The target is an L,D-TPase catalytic domain-containing protein from Bacillota.

Target sequence: MPSYNIRVSIERLRLDLLDGNEVVRSYPVALGKLATSTPQGNFTIISKVPYPNSYPGGPLSVFGTYWLGLSKPHYGIHGTNNPSSIGHYVSHGCIRMYNEDVNALAKIVPIGTPVRIRQK

Starting nanobody, numbered sequentially rather than by an antibody scheme: EVQLLESGGGLVQPGGSLRLSCAASGRTSTVIAMAWFRQAPGKERELVSEINFFGETNYADSVKGRFTISRDNSKNTLYLQMNSLKPEDTAVYYCNALDQVGRRLVNYWGQGTLVTVSS

Co-folded model of the target and the binder:
């Protein structure tokens, strides 16, 4: 049975999906700029909400096509309406993914999936 | 639960300005974003502007450069400054709050405030 967990590397601007200790997928992300950096720590996914149920603005919204809420209040892993931002430190702290990538990730991971956010 | 009360709508001539306000009350600590939507007669409700918890903003192309969304966190109030108004901006404007309630996102809507732009 899979033991999915997520690791986000701030310095690499990558989100890795792991099964146990094995990286099975890796995605580029946008993360928080210095003044509003993405928080390090251990969190979990607490919600999984796709468009059209995520936000009425849908793909035109800053949240893009999927919202994965984190156990840290107000933070999430979500899509974007600005794909040129991916690979840069430009958010105010949330983890942005391409819409295709967050949709794919959400199909794999259940609510409760651990999310570790570290500098390295 | 969140309650939203819009104000500031009215009749204005083309080129004029209005400022909409939306007072939020109730349990707002889990709100992740607020927004303005509008619905003109015979049309679907559309996103006008949004601001997330961290202050990131977004605008519909049709209002960019003319409308400004802002928020006063001390008053739990959302604003929409509307400048250079056009007849096409005529609509009922709705305040929206997006709240993370456990495993769900819940949308709260105000009653709406009418903006009419005509000579």
């Amino acid at each position: 049975m899979p033991s999915y967990n997520i690791r986000v590397s701030i310095e690499r601007l990558r989100l890795d999906l792991l099964d146990g200790n094995e990286v099975v997928r890796s995605y580029p992300v946008a993360l928080g700029k210095l003044a509003t950096s993405t928080p390090q720590g251990n969190f979990t996914i607490i919600s999984k909400v796709p468009y059209p149920n995520s936000y009425p603005g849908g793909p035109l919204s800053v949240f893009g096509t999927y919202w994965l809420g984190l156990s840290k209040p107000h933070y999430g892993i979500h899509g974007t309406n600005n794909p040129s931002s991916i690979g840069h430190y430009v958010s105010h702290g949330c983890i942005r993914m391409y819409n295709e990538d967050v949709n794919a990730l959400a199909k794999i991971v259940p609510i409760g999936t651990p999310v570790r956010i570290r500098q390295k | 639960e969140v309650q939203l009360l819009e104000s500031g709508g009215g009749l204005v001539q083309p080129g004029g300005s209005l400022r909409l306000s939306c007072a939020a009350s109730g349990r707002t600590s889990t709100v992740i974003a607020m927004a303005w939507f509008r619905q003109a007669p015979g049309k679907e409700r559309e996103l006008v502007s949004e601001i997330n918890f961290f202050g990131e903003t977004n605008y519909a192309d049709s209002v960019k450069g003319r409308f400004t969304i802002s928020r006063d966190n001390s008053k739990n109030t959302l604003y929409l400054q509307m400048n250079s108004l056009k007849p096409e901006d005529t609509a009922v404007y709705y305040c929206n709050a997006l709240d993370q309630v456990g495993r769900r996102l819940v949308n709260y809507w105000g009653q709406g405030t009418l903006v009419t732009v005509s000579s």

All structures and binding outcomes here are computed predictions, with no measured affinities behind them.

## Variant 1

Problem: The binder's F53 lies against target H74, and its F54 against H74, Y75 and H92, while G102 in CDR3 grazes target I46 and S47. What follows from F to L at positions 53 and 54, plus G to L at position 102?

Solution: The combination is predicted to destabilize the complex severely, so the starting design remains the parent. No reliable binding arrangement emerges. Lost aromatic packing or crowding at the former glycine could be responsible, but the effects cannot be separated.

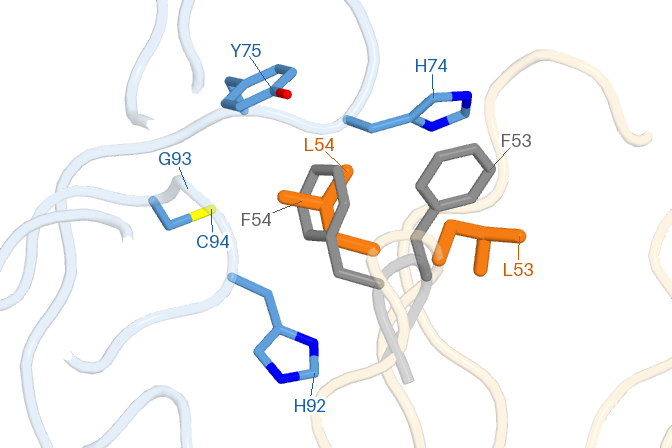
F to L at positions 53 and 54 near target H74, Y75 and H92, with old side chains gray, new ones orange and target residues blue. In every panel, a dashed line is a polar contact in that particular model; only those that persist from model to model count as bonds in the text.

## Variant 2

Problem: In CDR2, binder E56 rests against target H92, hydrogen-bonds to its backbone and side chain, and forms a salt bridge with target R96. How does E to S at position 56 fare?

Solution: It is predicted to be deleterious and is dropped. Serine keeps a hydrogen bond to H92 but loses the other interactions, and binder I32 loses touch with target H74. A short, uncharged side chain probably cannot replace an acid facing arginine.

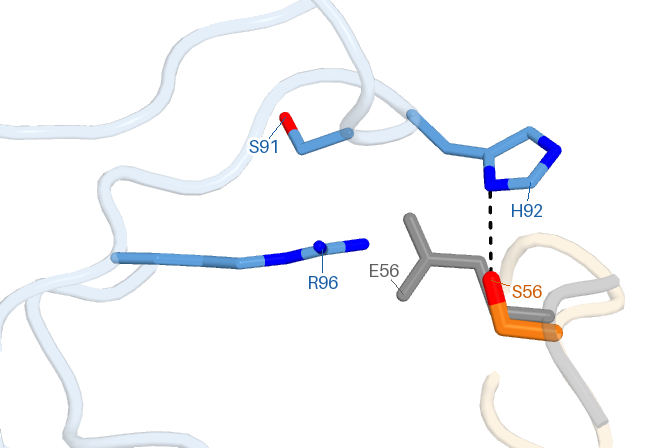
E to S at position 56, with target S91, H92 and R96.

## Variant 3

Problem: Binder N52 only brushes target F63, E56 engages target H92 and R96, and R103 leans on target I111. What is the effect of N to M at position 52, E to D at position 56 and R to T at position 103?

Solution: Together they are predicted to stabilize the complex, and this variant becomes the parent. M52 settles against target V62 and F63, while D56 and T103 preserve their predecessors' contacts. Methionine suits that hydrophobic patch, though this variant alone cannot assign the credit.

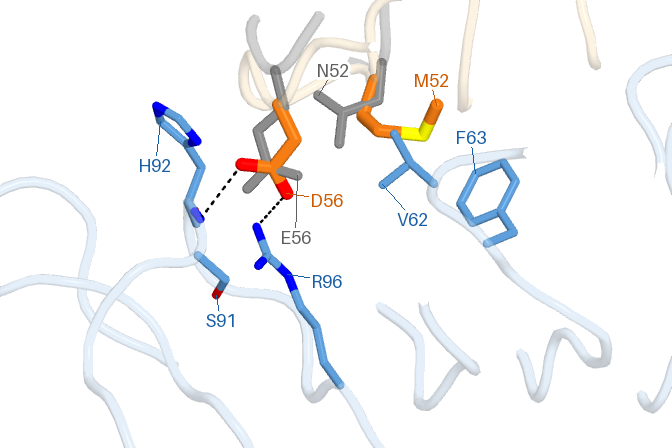
N to M at position 52 and E to D at position 56, with target V62, F63, H92 and R96.

## Variant 4

Problem: Binder A33 touches target F63, and M52 touches V62 and F63. Binder N58 contacts V62 and hydrogen-bonds to target N81 and the L60 backbone. What happens with A to I at position 33, M to F at position 52 and N to Y at position 58?

Solution: A large destabilization is predicted, and the parent stays. The binder cannot be placed with confidence. Every substitution adds bulk around V62 and F63, so overcrowding is plausible, as is the loss of asparagine's hydrogen bonds.

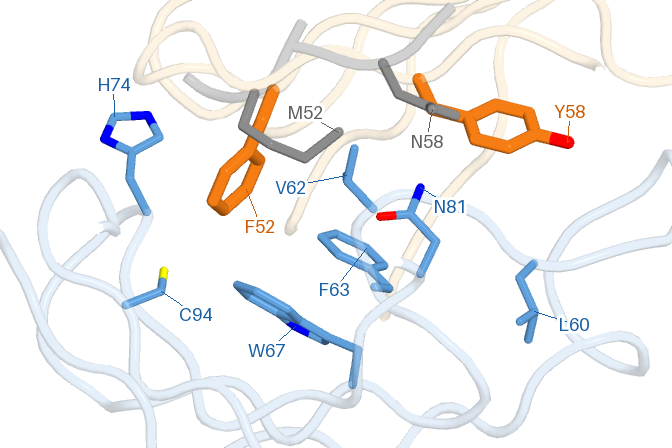
M to F at position 52 and N to Y at position 58, with target L60, V62, F63 and N81.

## Variant 5

Problem: In CDR1, binder I32 sits against target F63, W67 and H74. What does I to M at position 32 do?

Solution: This substitution is predicted to be strongly deleterious and is discarded. M32 retains F63 and W67 but misses H74. Elsewhere, binder F37 and L105 gain target Y55 and Y51 respectively, while binder L47 loses target G57. These shifts suggest that flexible methionine seats the binder differently from branched isoleucine.

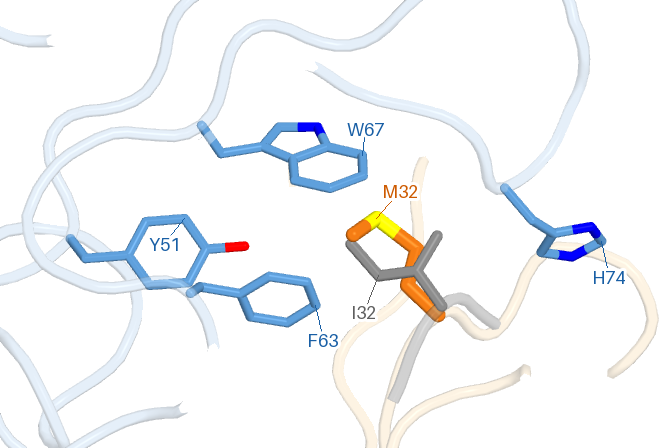
I to M at position 32, with target F63, W67 and H74.

## Variant 6

Problem: Binder M52 covers target V62 and F63. How does the complex respond to M to S at position 52?

Solution: Serine is predicted to destabilize it, so methionine stays. S52 still meets F63 but no longer reaches V62. The small polar side chain probably buries less hydrophobic surface, which supports a role for M52 in the gain of variant 3.

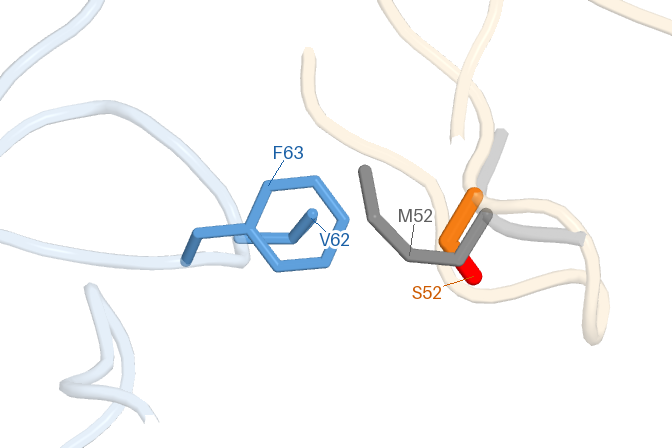
M to S at position 52, with target V62 and F63.

## Variant 7

Problem: Binder S29 in CDR1 hydrogen-bonds to target H74 through its own backbone. What comes of S to R at position 29?

Solution: The predicted effect is neutral, and the parent is retained. R29 makes the same bond, although binder L47 loses contact with target G57. A backbone interaction can survive a new side chain, which likely explains the tolerance.

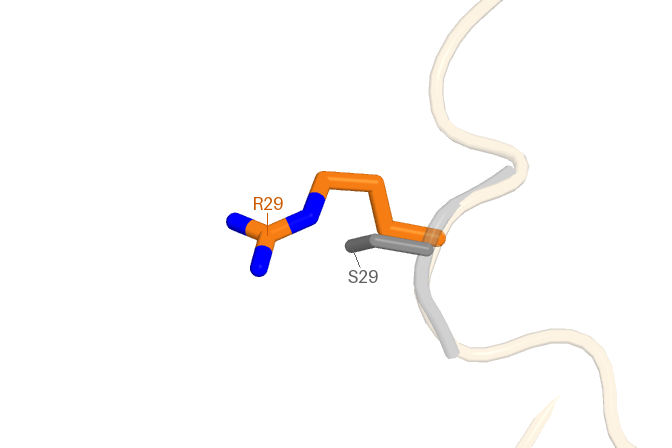
S to R at position 29, with no target residue near enough to draw.

## Variant 8

Problem: Binder T30 skims target H74, F53 rests firmly against it, and T57 skims target V62. What results from T to Q at position 30, F to N at position 53 and T to I at position 57?

Solution: The set is predicted to destabilize the complex greatly and is not kept. Q30 grazes target P73 and H74, I57 grazes V62, and N53 hardly reaches H74. Binder I32 also loses H74, and target Y55 trades binder L98 for F37. Weaker packing around H74 is a possible cause, though no substitution is isolated.

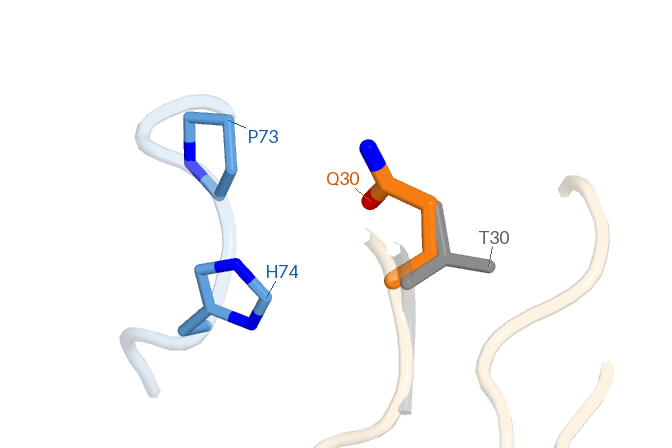
T to Q at position 30, with target P73 and H74.

## Variant 9

Problem: Binder F53 contacts target H74, D56 bonds with target H92 and R96, and L105 in CDR3 lies on target V49 and W67. How do F to I at position 53, D to E at position 56 and L to N at position 105 fare together?

Solution: They are predicted to be highly deleterious, leaving the parent in place. I53 still touches H74. E56 contacts V62 and H92 and keeps the salt bridge, but makes no hydrogen bond to H92. N105 loses W67, and binder Q100 loses its bond to target S47. Glutamate bonded to H92 in the starting design, so the fault may lie more with losing the ring at 53 or placing a polar group on hydrophobic surface at 105.

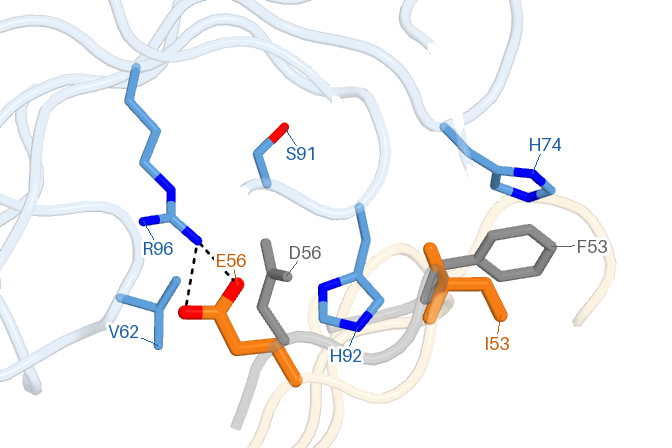
F to I at position 53 and D to E at position 56, with target H74, H92 and R96.

## Variant 10

Problem: Binder S29 still holds target H74 by a backbone hydrogen bond. What is the effect of S to V at position 29?

Solution: Predicted stability is essentially unchanged, and serine stays. V29 preserves the bond. With serine, arginine and valine behaving alike, this side chain appears to contribute little.

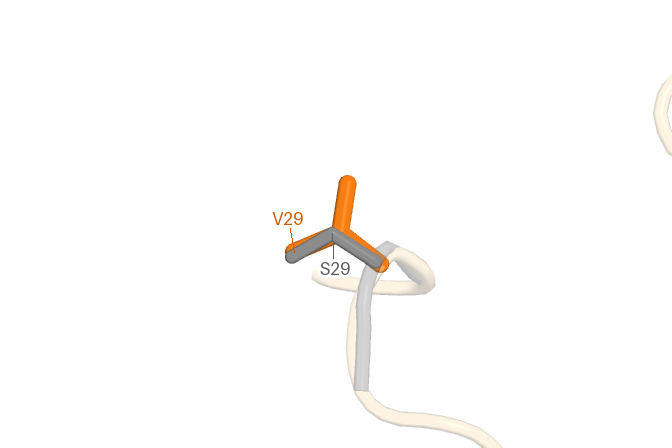
S to V at position 29, with no target residue within drawing range.

## Variant 11

Problem: Binder M52 lies against target V62 and F63. What follows from M to W at position 52?

Solution: Tryptophan is predicted to destabilize the complex sharply and is rejected. It touches V62 and F63 along with target W67, H78 and C94, but wider contact need not mean better fit. The rigid indole is probably too bulky for a space that methionine can bend into.

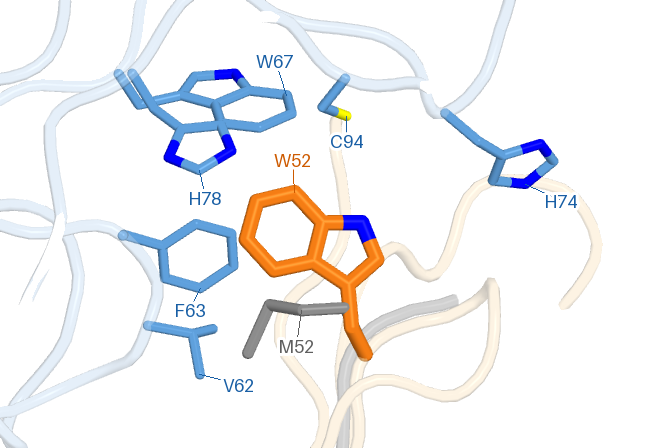
M to W at position 52, with target V62, F63, W67, H78 and C94.

## Variant 12

Problem: Binder V101 in CDR3 has no lasting contact with the target. What does V to P at position 101 do?

Solution: A deleterious effect is predicted, so valine remains. P101 makes no lasting contact either, but binder T103 shifts from target I111 to I46. Proline restricts the backbone and may reshape the loop.

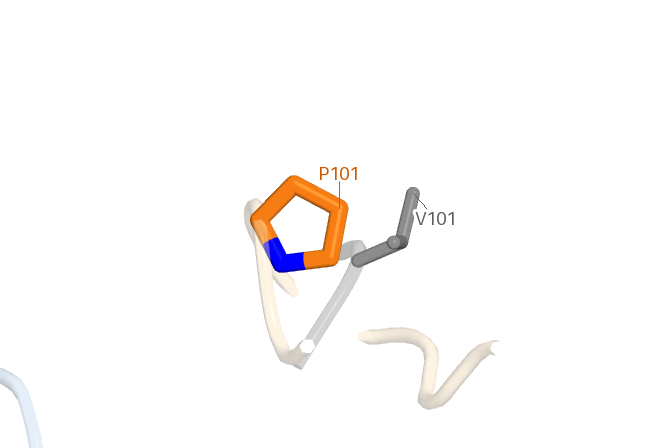
V to P at position 101, with no target residue close enough to show.

## Variant 13

Problem: Binder T103 leans on target I111. What happens with T to R at position 103, which restores the starting residue?

Solution: The reversal is predicted to be neutral, and the parent keeps threonine. R103 also contacts I111, presumably through its aliphatic stem. The gain in variant 3 therefore probably comes from position 52, position 56 or both.

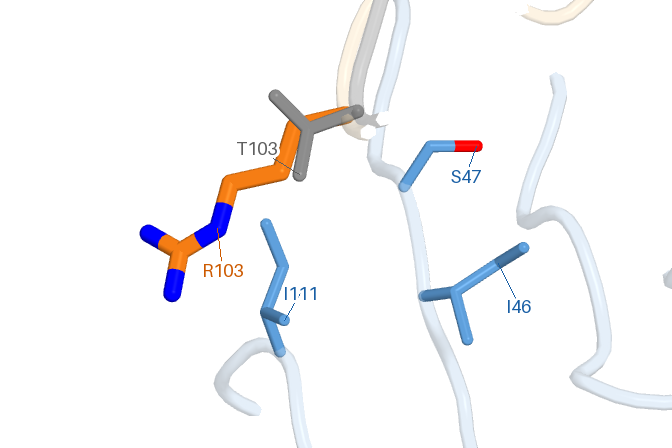
T to R at position 103, with target I46, S47 and I111.

## Variant 14

Problem: Binder T57 in CDR2 makes only glancing contact with target V62. How does T to M at position 57 fare?

Solution: It is predicted to be beneficial, giving a new parent. M57 is just as marginal to V62, but binder M52 now reaches target C94. The contacts of M57 do not explain the gain, which may come from a small adjustment of CDR2.

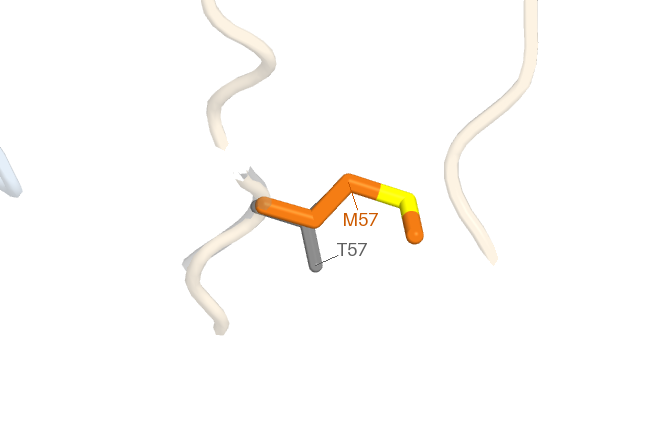
T to M at position 57, with no target residue near enough to appear.

## Variant 15

Problem: Binder I32 contacts target F63, W67 and H74. What comes of I to V at position 32?

Solution: The predicted destabilization is large, and isoleucine stays. V32 keeps only W67. Binder D56 also loses its bond to the target H92 backbone, and binder W109 loses target P56. Since both methionine and the shorter valine fare badly, this site seems to need isoleucine's particular length and branching.

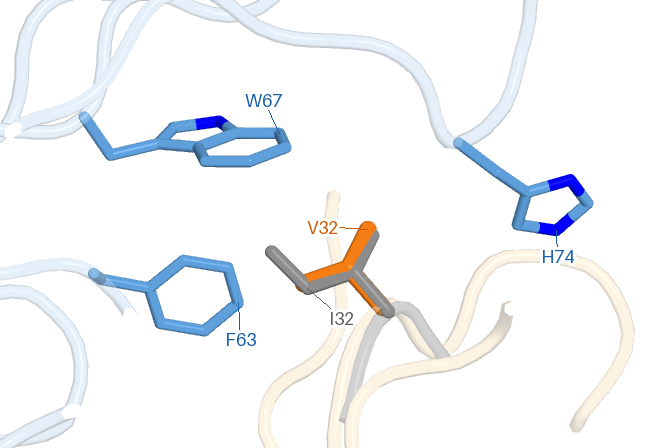
I to V at position 32, with target F63, W67 and H74.

## Variant 16

Problem: Binder F54 sits against target H74, Y75 and H92. What is the effect of F to V at position 54?

Solution: Valine is predicted to stabilize the complex and is carried forward. It keeps the same partners, while binder M52 loses a contact with target H78. The contacts give no clear reason, although a compact side chain may fit more easily. Losing this ring alone is thus an unlikely explanation for variant 1.

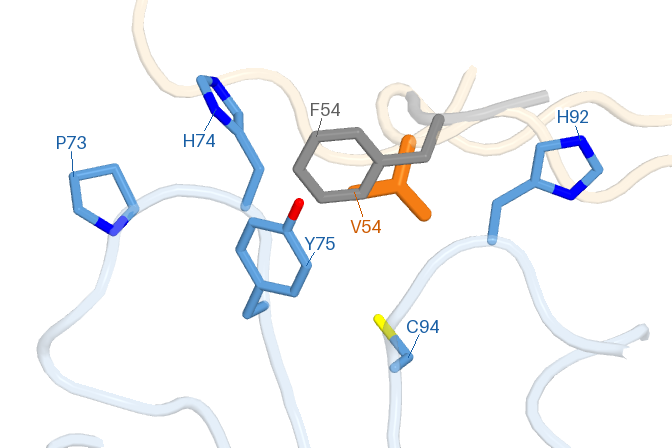
F to V at position 54, with target H74, Y75 and H92.

## What the predictions favor

Variant 16 is the best design overall, carrying M52, V54, D56, M57 and T103. Its complex is confidently modelled and predicted to be far more stable than the starting one.

Final sequence: EVQLLESGGGLVQPGGSLRLSCAASGRTSTVIAMAWFRQAPGKERELVSEIMFVGDMNYADSVKGRFTISRDNSKNTLYLQMNSLKPEDTAVYYCNALDQVGTRLVNYWGQGTLVTVSS

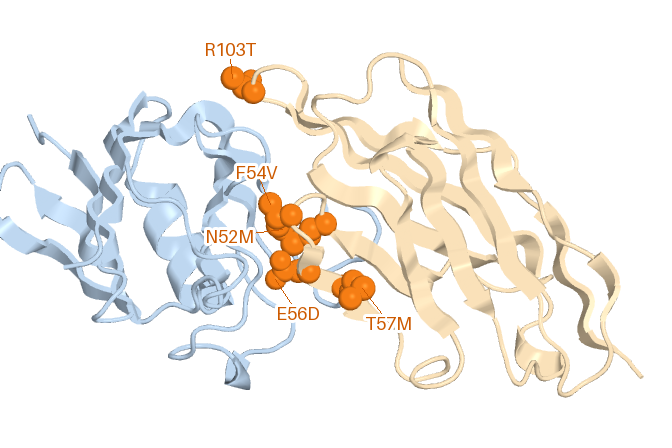
The final complex, with the target pale blue, the binder pale orange and side chains that differ from the start as orange spheres.

The predictions favor closely fitted hydrophobic side chains around target V62, F63 and W67: isoleucine at binder position 32 and methionine at 52. Near target H74 and H92, they favor valine at 54 and an acid at 56 that can pair with target R96. Methionine at 57 helps, apparently indirectly. Binder F53, A33, N58 and L105 seem worth keeping, though they are replaced only in combinations.

Other modelled contacts are never varied. Binder E50 hydrogen-bonds to target S61 and V62, Q100 bonds to target S47 and W67, and L98 rests on target Y55 and F63. Binder F37, N107 and W109 meet target P56.

Binder positions 29 and 103 tolerate the alternatives tried. The predictions argue against methionine or valine at 32, serine or tryptophan at 52, serine at 56 and proline at 101.